The target is the cyclophilin TM1367-like domain-containing protein, or possibly one domain of it.

Target sequence: MHVWLKVGNVKLEIELNNTSTAQKIWETLPIEATVNTWGDEIYFSIPVKLEQEKPQETVQEGDVAYWPPGHALCVFFGPTPVSGPGEIRPYSPVTVVGKVIGEAKVLKAVRDGEKVRLDRKETDE

Starting minibinder sequence: QDLVRELRRRHPEAYAGYSDEQVLRGARDTFNFFAFAHRIEDPRERREIIEELREAMKANGVPGVDVVLDELEEMYRAAQ

The two are predicted to dock like this:
């Protein structure tokens, strides 16, 4: 399950994993929202209301995760305001639902309030 | 930036020792999370998340967290 994330002039490919949360997100596509930044993270509300599965307190650069308190999808491209040295830490535990394919740090160009769109990537084969 | 200069002028002790970039990022990150937290449906959960954020960001050395949150909370309360 591959997804296009488009925000401002940035276009990224996301590969969703096999979690139940990732499957629900896939079934809900397309999604449009307004993005915010928080350190080296972007996040936005999505129409998915699920309980936490497979919680993680830290993530890796390029991880895409669901944050239940805000019903939000998060994309991490570096440390957050609560990250310690050498780690990327969400505000509270998240469910990793996928990863960015390519360079996640292009998201540094995204500004608060920009419109984001998630679409299913069409398979050319 | 004018925002950084005004924050330093109003709150010199809170921002002493921080670079302009740290001051700006701290203010933006704090404002953004406050704004997003107000989209949370449950008011009790929203208050708990904001207070947990305040403590976590302060513990991590983010400058001006109390300054920005206190001002935003006053503005929000006055608009009720």

All structures and outcomes here are computed predictions, and none comes from a laboratory measurement.

The first mutant carries A35Q in helix 2 of the binder. The starting design cannot be placed reliably on the target, so the alanine's contacts are unknown. The mutation is predicted to stabilize the complex and is kept. Q35 makes no consistent contact with the target, so its contacts do not explain the gain.

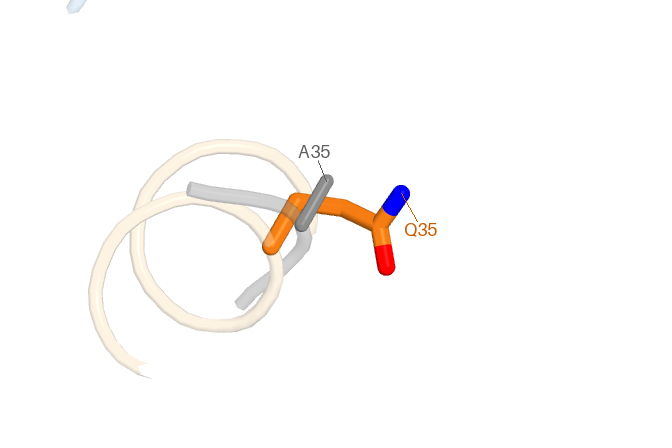
A35Q, with no target residue near enough to draw; close-ups show the old side chain in gray, the new one in orange and target residues in blue. Dashes in these pictures mark polar contacts in a single prediction; only those that persist from model to model count as bonds in the text.

On this background, R39A removes a helix 2 arginine that only grazes target T34, N36 and S45. Predicted affinity is about the same, and the arginine stays. A39 has no lasting contact, while binder V62 comes to rest on target P81 and binder F33 leaves target W38. The arginine seems to contribute little here.

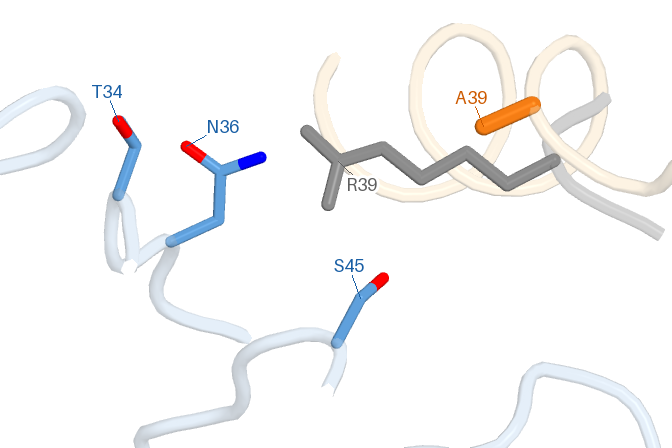
R39A beside target T34, N36 and S45.

The next mutant combines L53F, A56G and M57H in helix 3, where the leucine lies against target W38 and Y91, the alanine against V82 and the methionine against P81. Predicted affinity decreases sharply, and the mutant is discarded. No reliable binding arrangement emerges. Extra bulk, a more flexible helix or added polarity could each disturb this hydrophobic patch.

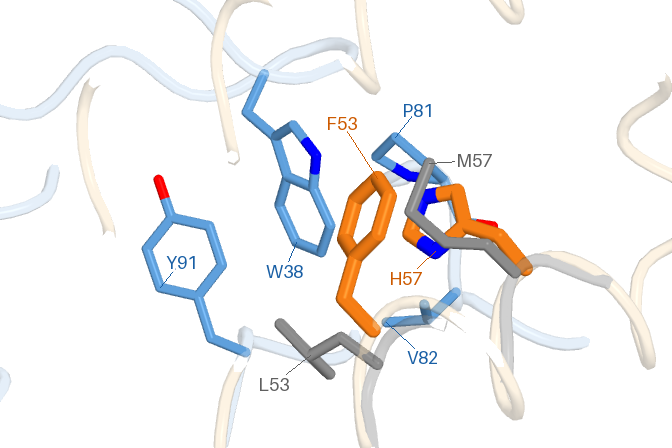
M57H and L53F, overlaid on the earlier design's pose, with target W38, P81, V82 and Y91.

A56L and N60I alter the same helix. Both original residues touch target V82, and the asparagine also hydrogen bonds to the backbone of target P81 and S83. The pair is predicted to destabilize the complex and is dropped. The binder's placement becomes uncertain, plausibly because an isoleucine side chain cannot form those hydrogen bonds, although the two mutations are not separated.

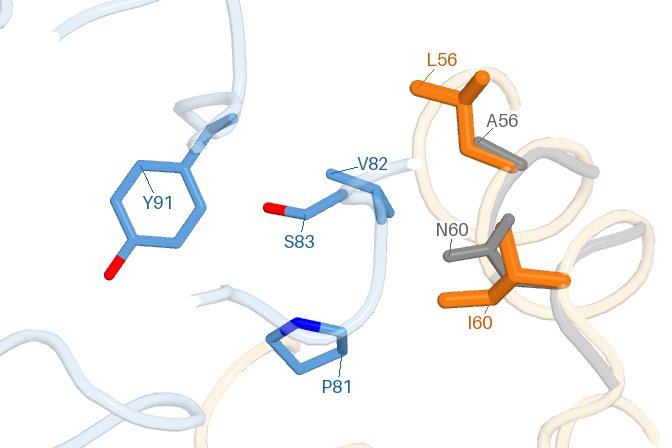
N60I and A56L, superimposed on the earlier design's pose, with target P81, V82, S83 and Y91.

V62L enlarges a binder loop residue that just brushes target P81. Predicted affinity decreases, so valine is retained. The mutant has no well-defined position on the target, and so marginal a contact does not readily account for the loss.

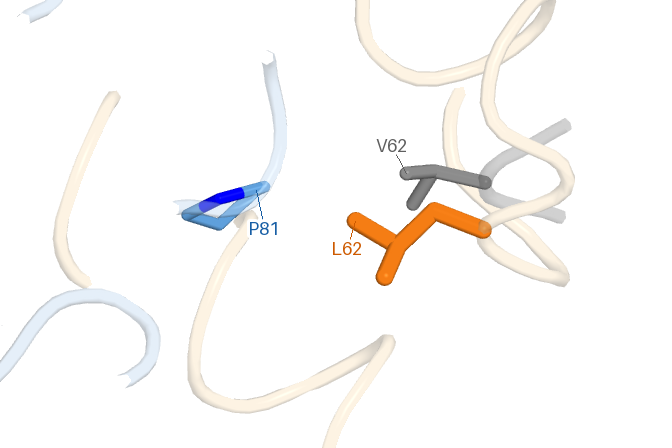
V62L next to target P81.

Q22E in helix 2, with E74R and A79L in helix 4, changes three binder residues that make no regular contact with the target. The predicted stability of the complex is essentially unchanged, and none is adopted. The replacements also stay out of contact, which probably explains why even altered charges matter so little.

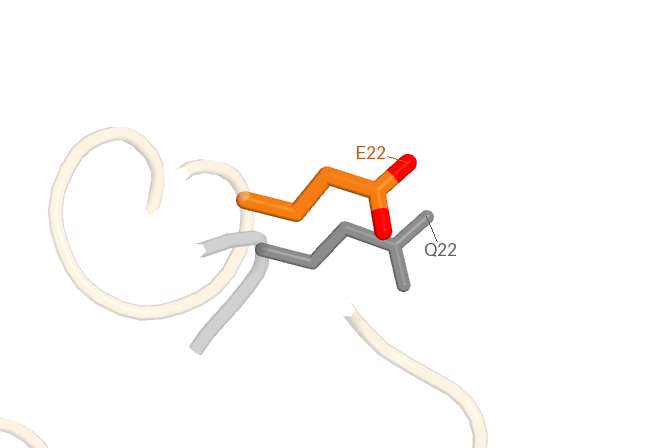
Q22E, with no target residue close enough to be shown.

F36K and M57L are tried together. Binder F36 sits among target Y43, W67, G70 and A72, and binder M57 meets target P81. This mutant is predicted to destabilize the complex and is set aside. Its contacts cannot be assigned with confidence. Burying a charged lysine in a largely nonpolar site would be costly, but the leucine may also contribute.

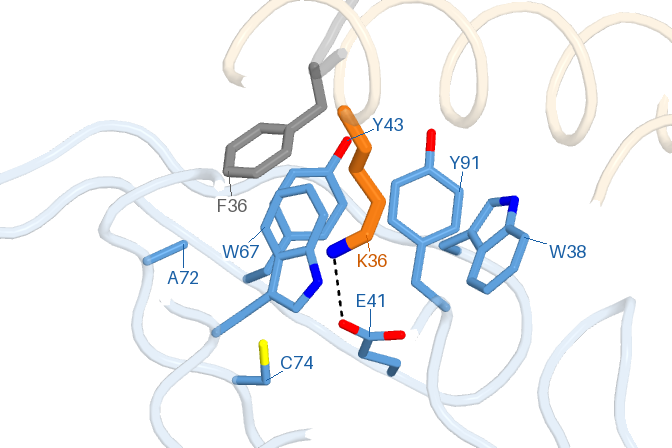
F36K among target residues including W38, Y43, W67 and Y91.

F36M alone replaces the same phenylalanine, which lies against target Y43, W67, G70 and A72. Predicted affinity increases greatly, making this the best design so far. M36 touches four target aromatics: W38, Y43, W67 and Y91. Binder R39 now reaches target W67 and G70, while binder I40, L53 and N60 lose their packing against target P69, W38 and V82, respectively. Methionine is hydrophobic but flexible, and probably follows the contours between these rings better than a rigid phenyl group.

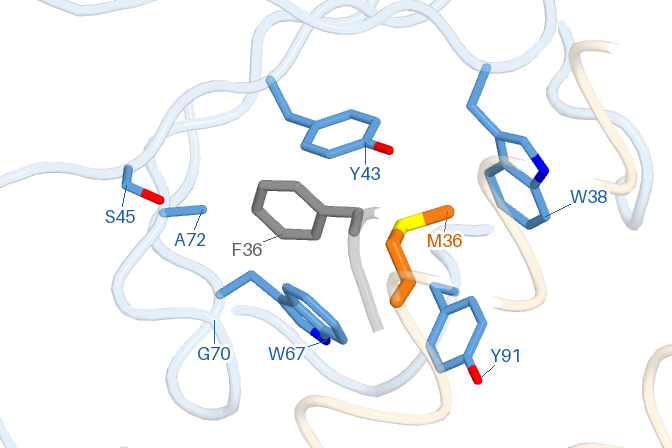
F36M with surrounding target residues, including W38, Y43, W67 and Y91.

With M36 in place, R28H and N60D change an arginine that rests against target D112 and the asparagine that bonds to the backbone of target P81 and S83. A large destabilization is predicted, and both are rejected. No dependable pose remains. Histidine is shorter than arginine and mostly uncharged, while aspartate lacks asparagine's hydrogen bond donor, so either could be responsible.

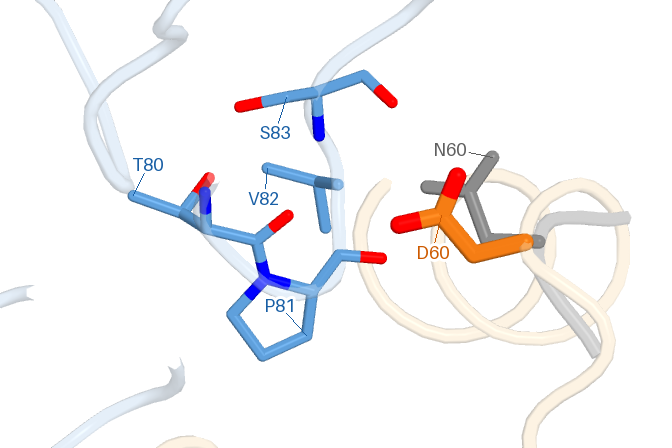
N60D, placed on the earlier design's pose, with target T80, P81, V82 and S83.

Another mutant carries R25L, R39Q and L53Y. Binder R25 forms a salt bridge with target D40, binder R39 lies against target W67 and G70, and binder L53 contacts target V82 and Y91. Predicted affinity falls steeply, leaving the best design so far in place. The mutant cannot be positioned reliably. Losing the salt bridge and crowding the hydrophobic patch with tyrosine are both plausible causes.

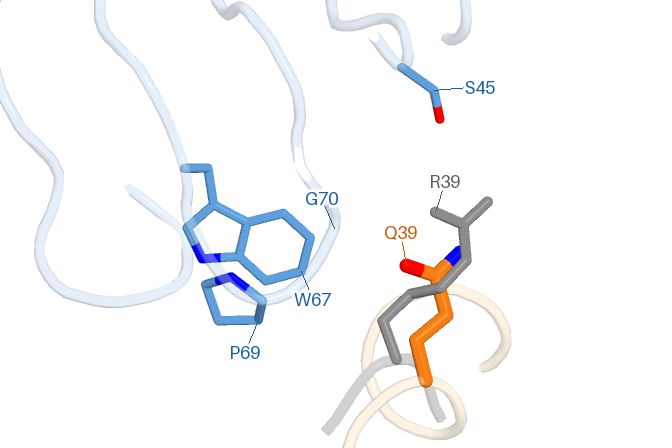
R39Q, overlaid on the earlier design's pose, with target S45, W67, P69 and G70.

R39A then returns alongside V67P. The arginine contacts target W67 and G70, whereas binder V67, in helix 4, has no stable partner on the target. The pair is predicted to stabilize the complex, and both are carried forward. A39 fits against target W67 and P69, binder I40 regains target P69, and binder P67 stays off the interface. A small residue may allow a closer fit here, but R39A alone was neutral earlier, so the gain may depend on M36 or on the proline.

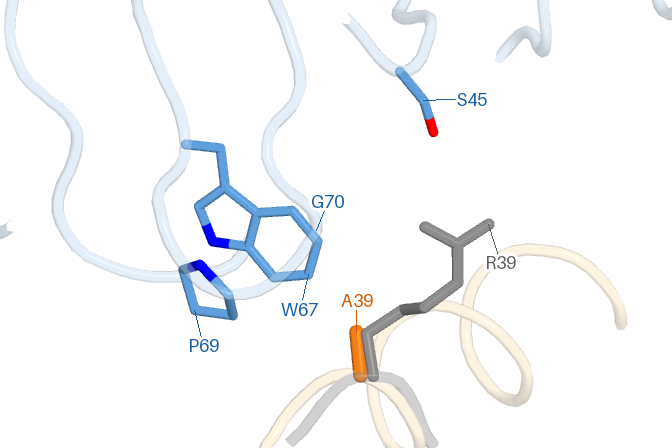
R39A near target S45, W67, P69 and G70.

R28Q, F33I and I40V each shorten an interface side chain. The arginine touches target D112, the phenylalanine target W38 and Y91, and the loop isoleucine target P69. Predicted affinity decreases greatly, and the mutant is not kept. Q28 hardly reaches its partner, I33 retains only target W38, and V40 loses contact. The loss probably reflects thinner packing at several sites.

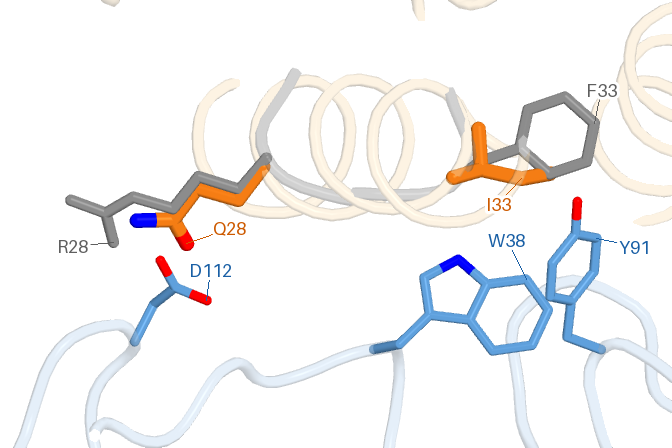
F33I and R28Q with target W38, Y91 and D112.

A37M lengthens a helix 2 residue whose backbone hydrogen bonds to target Y91. The mutation is predicted to destabilize the complex and is discarded. M37 reaches target W67 and Y91, but the hydrogen bond disappears, binder M36 loses target W38, and binder I49 loses target Y91. The larger side chain appears to make its contacts at its neighbours' expense.

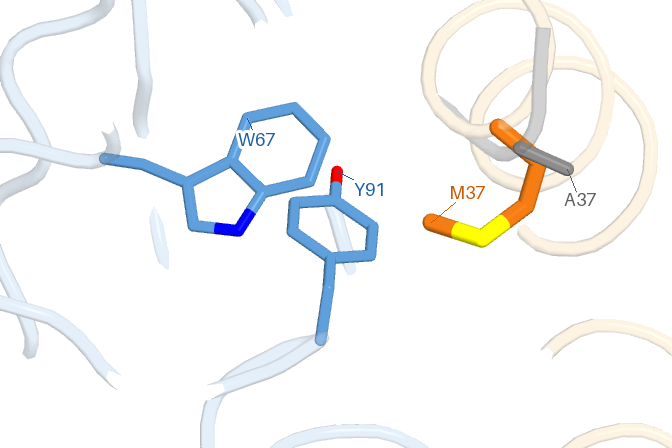
A37M beside target W67 and Y91.

D29H and A39W both fall in helix 2. Binder D29 lies against target W38 and P81, and hydrogen bonds to W38 through its own backbone and to the backbone of target G39. Binder A39 touches target W67 and P69. The complex is predicted to be much less stable, so neither mutation is retained. The binding geometry is no longer clear. Histidine may disrupt the hydrogen bonds, and tryptophan may be too bulky for its site.

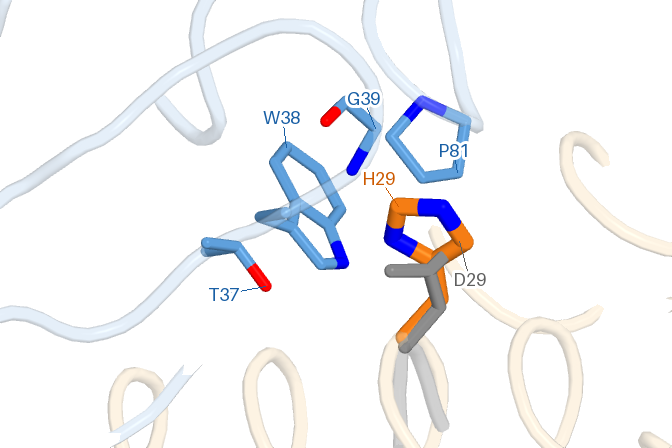
D29H, superimposed on the earlier design's pose, with target T37, W38, G39 and P81.

In the mutant A39V, I40M and A56T, the first two positions originally touch target P69, the first also target W67, and the third target V82. Predicted affinity hardly moves, and the best design so far stands. V39 keeps only target P69, M40 loses contact, T56 still meets target V82, and the hydrogen bond from binder A37 to target Y91 is lost. These losses are apparently either minor or offset within the mutant.

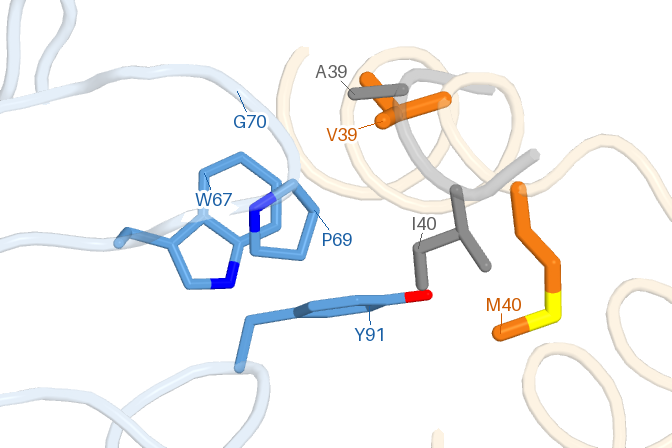
A39V and I40M with target W67, P69, G70 and Y91.

A16E, A37G and A56I change a loop alanine away from the interface, the alanine whose backbone bonds to target Y91, and the alanine against target V82. Predicted affinity increases, and all three are kept. E16 makes no persistent contact, G37 preserves the hydrogen bond, and I56 rests on target V82. Glycine may ease a tight approach, consistent with the A37M result, and isoleucine may cover the valine more fully, but neither effect is isolated.

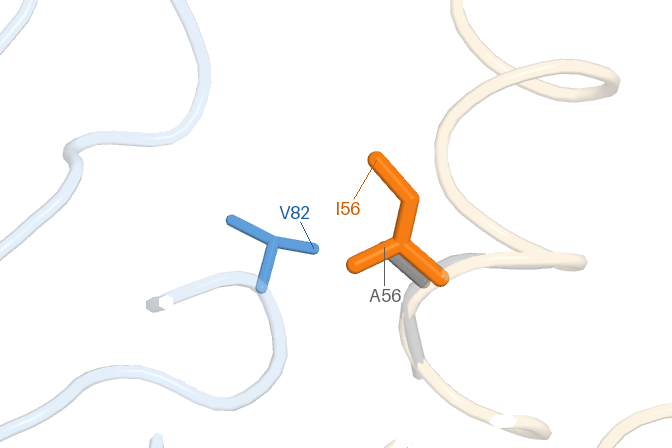
A56I next to target V82.

This last mutant is the best design overall. It carries A16E, A35Q, F36M, A37G, R39A, A56I and V67P, and its predicted affinity is far higher than that of the starting design.

Final sequence: QDLVRELRRRHPEAYEGYSDEQVLRGARDTFNFFQMGHAIEDPRERREIIEELREIMKANGVPGVDPVLDELEEMYRAAQ

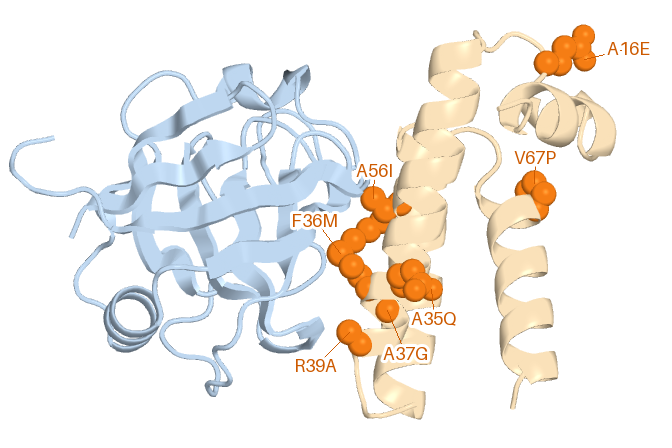
The final complex, with the target in pale blue, the binder in pale orange and side chains that differ from the start as orange spheres.

The predictions favor a binder that covers the target's aromatic surface with helix 2 and its P81 to S83 loop with helix 3. The clearest preference is for a flexible, hydrophobic methionine at binder position 36, among target W38, Y43, W67 and Y91. Around it, the favored design has an aromatic residue at 33, small residues at 37 and 39, and I40 against target P69. Nonpolar binder residues I49, L53, I56 and M57 cover target Y91, V82 and P81. Glutamine is favored at binder position 35 despite having no steady partner.

Polar contacts border this core: binder R25 with target D40, binder R28 and N32 with target D112, binder D29 and N32 with the target's T37 to G39 stretch, and binder N60 with the backbone of target P81 and S83. The predictions disfavor methionine at binder position 37 and leucine at 62. On the weaker evidence of combined mutations, they also argue against a charge at 36, aromatic rings at 39 or 53, a smaller residue at 33, and replacing R25, R28, D29 or N60.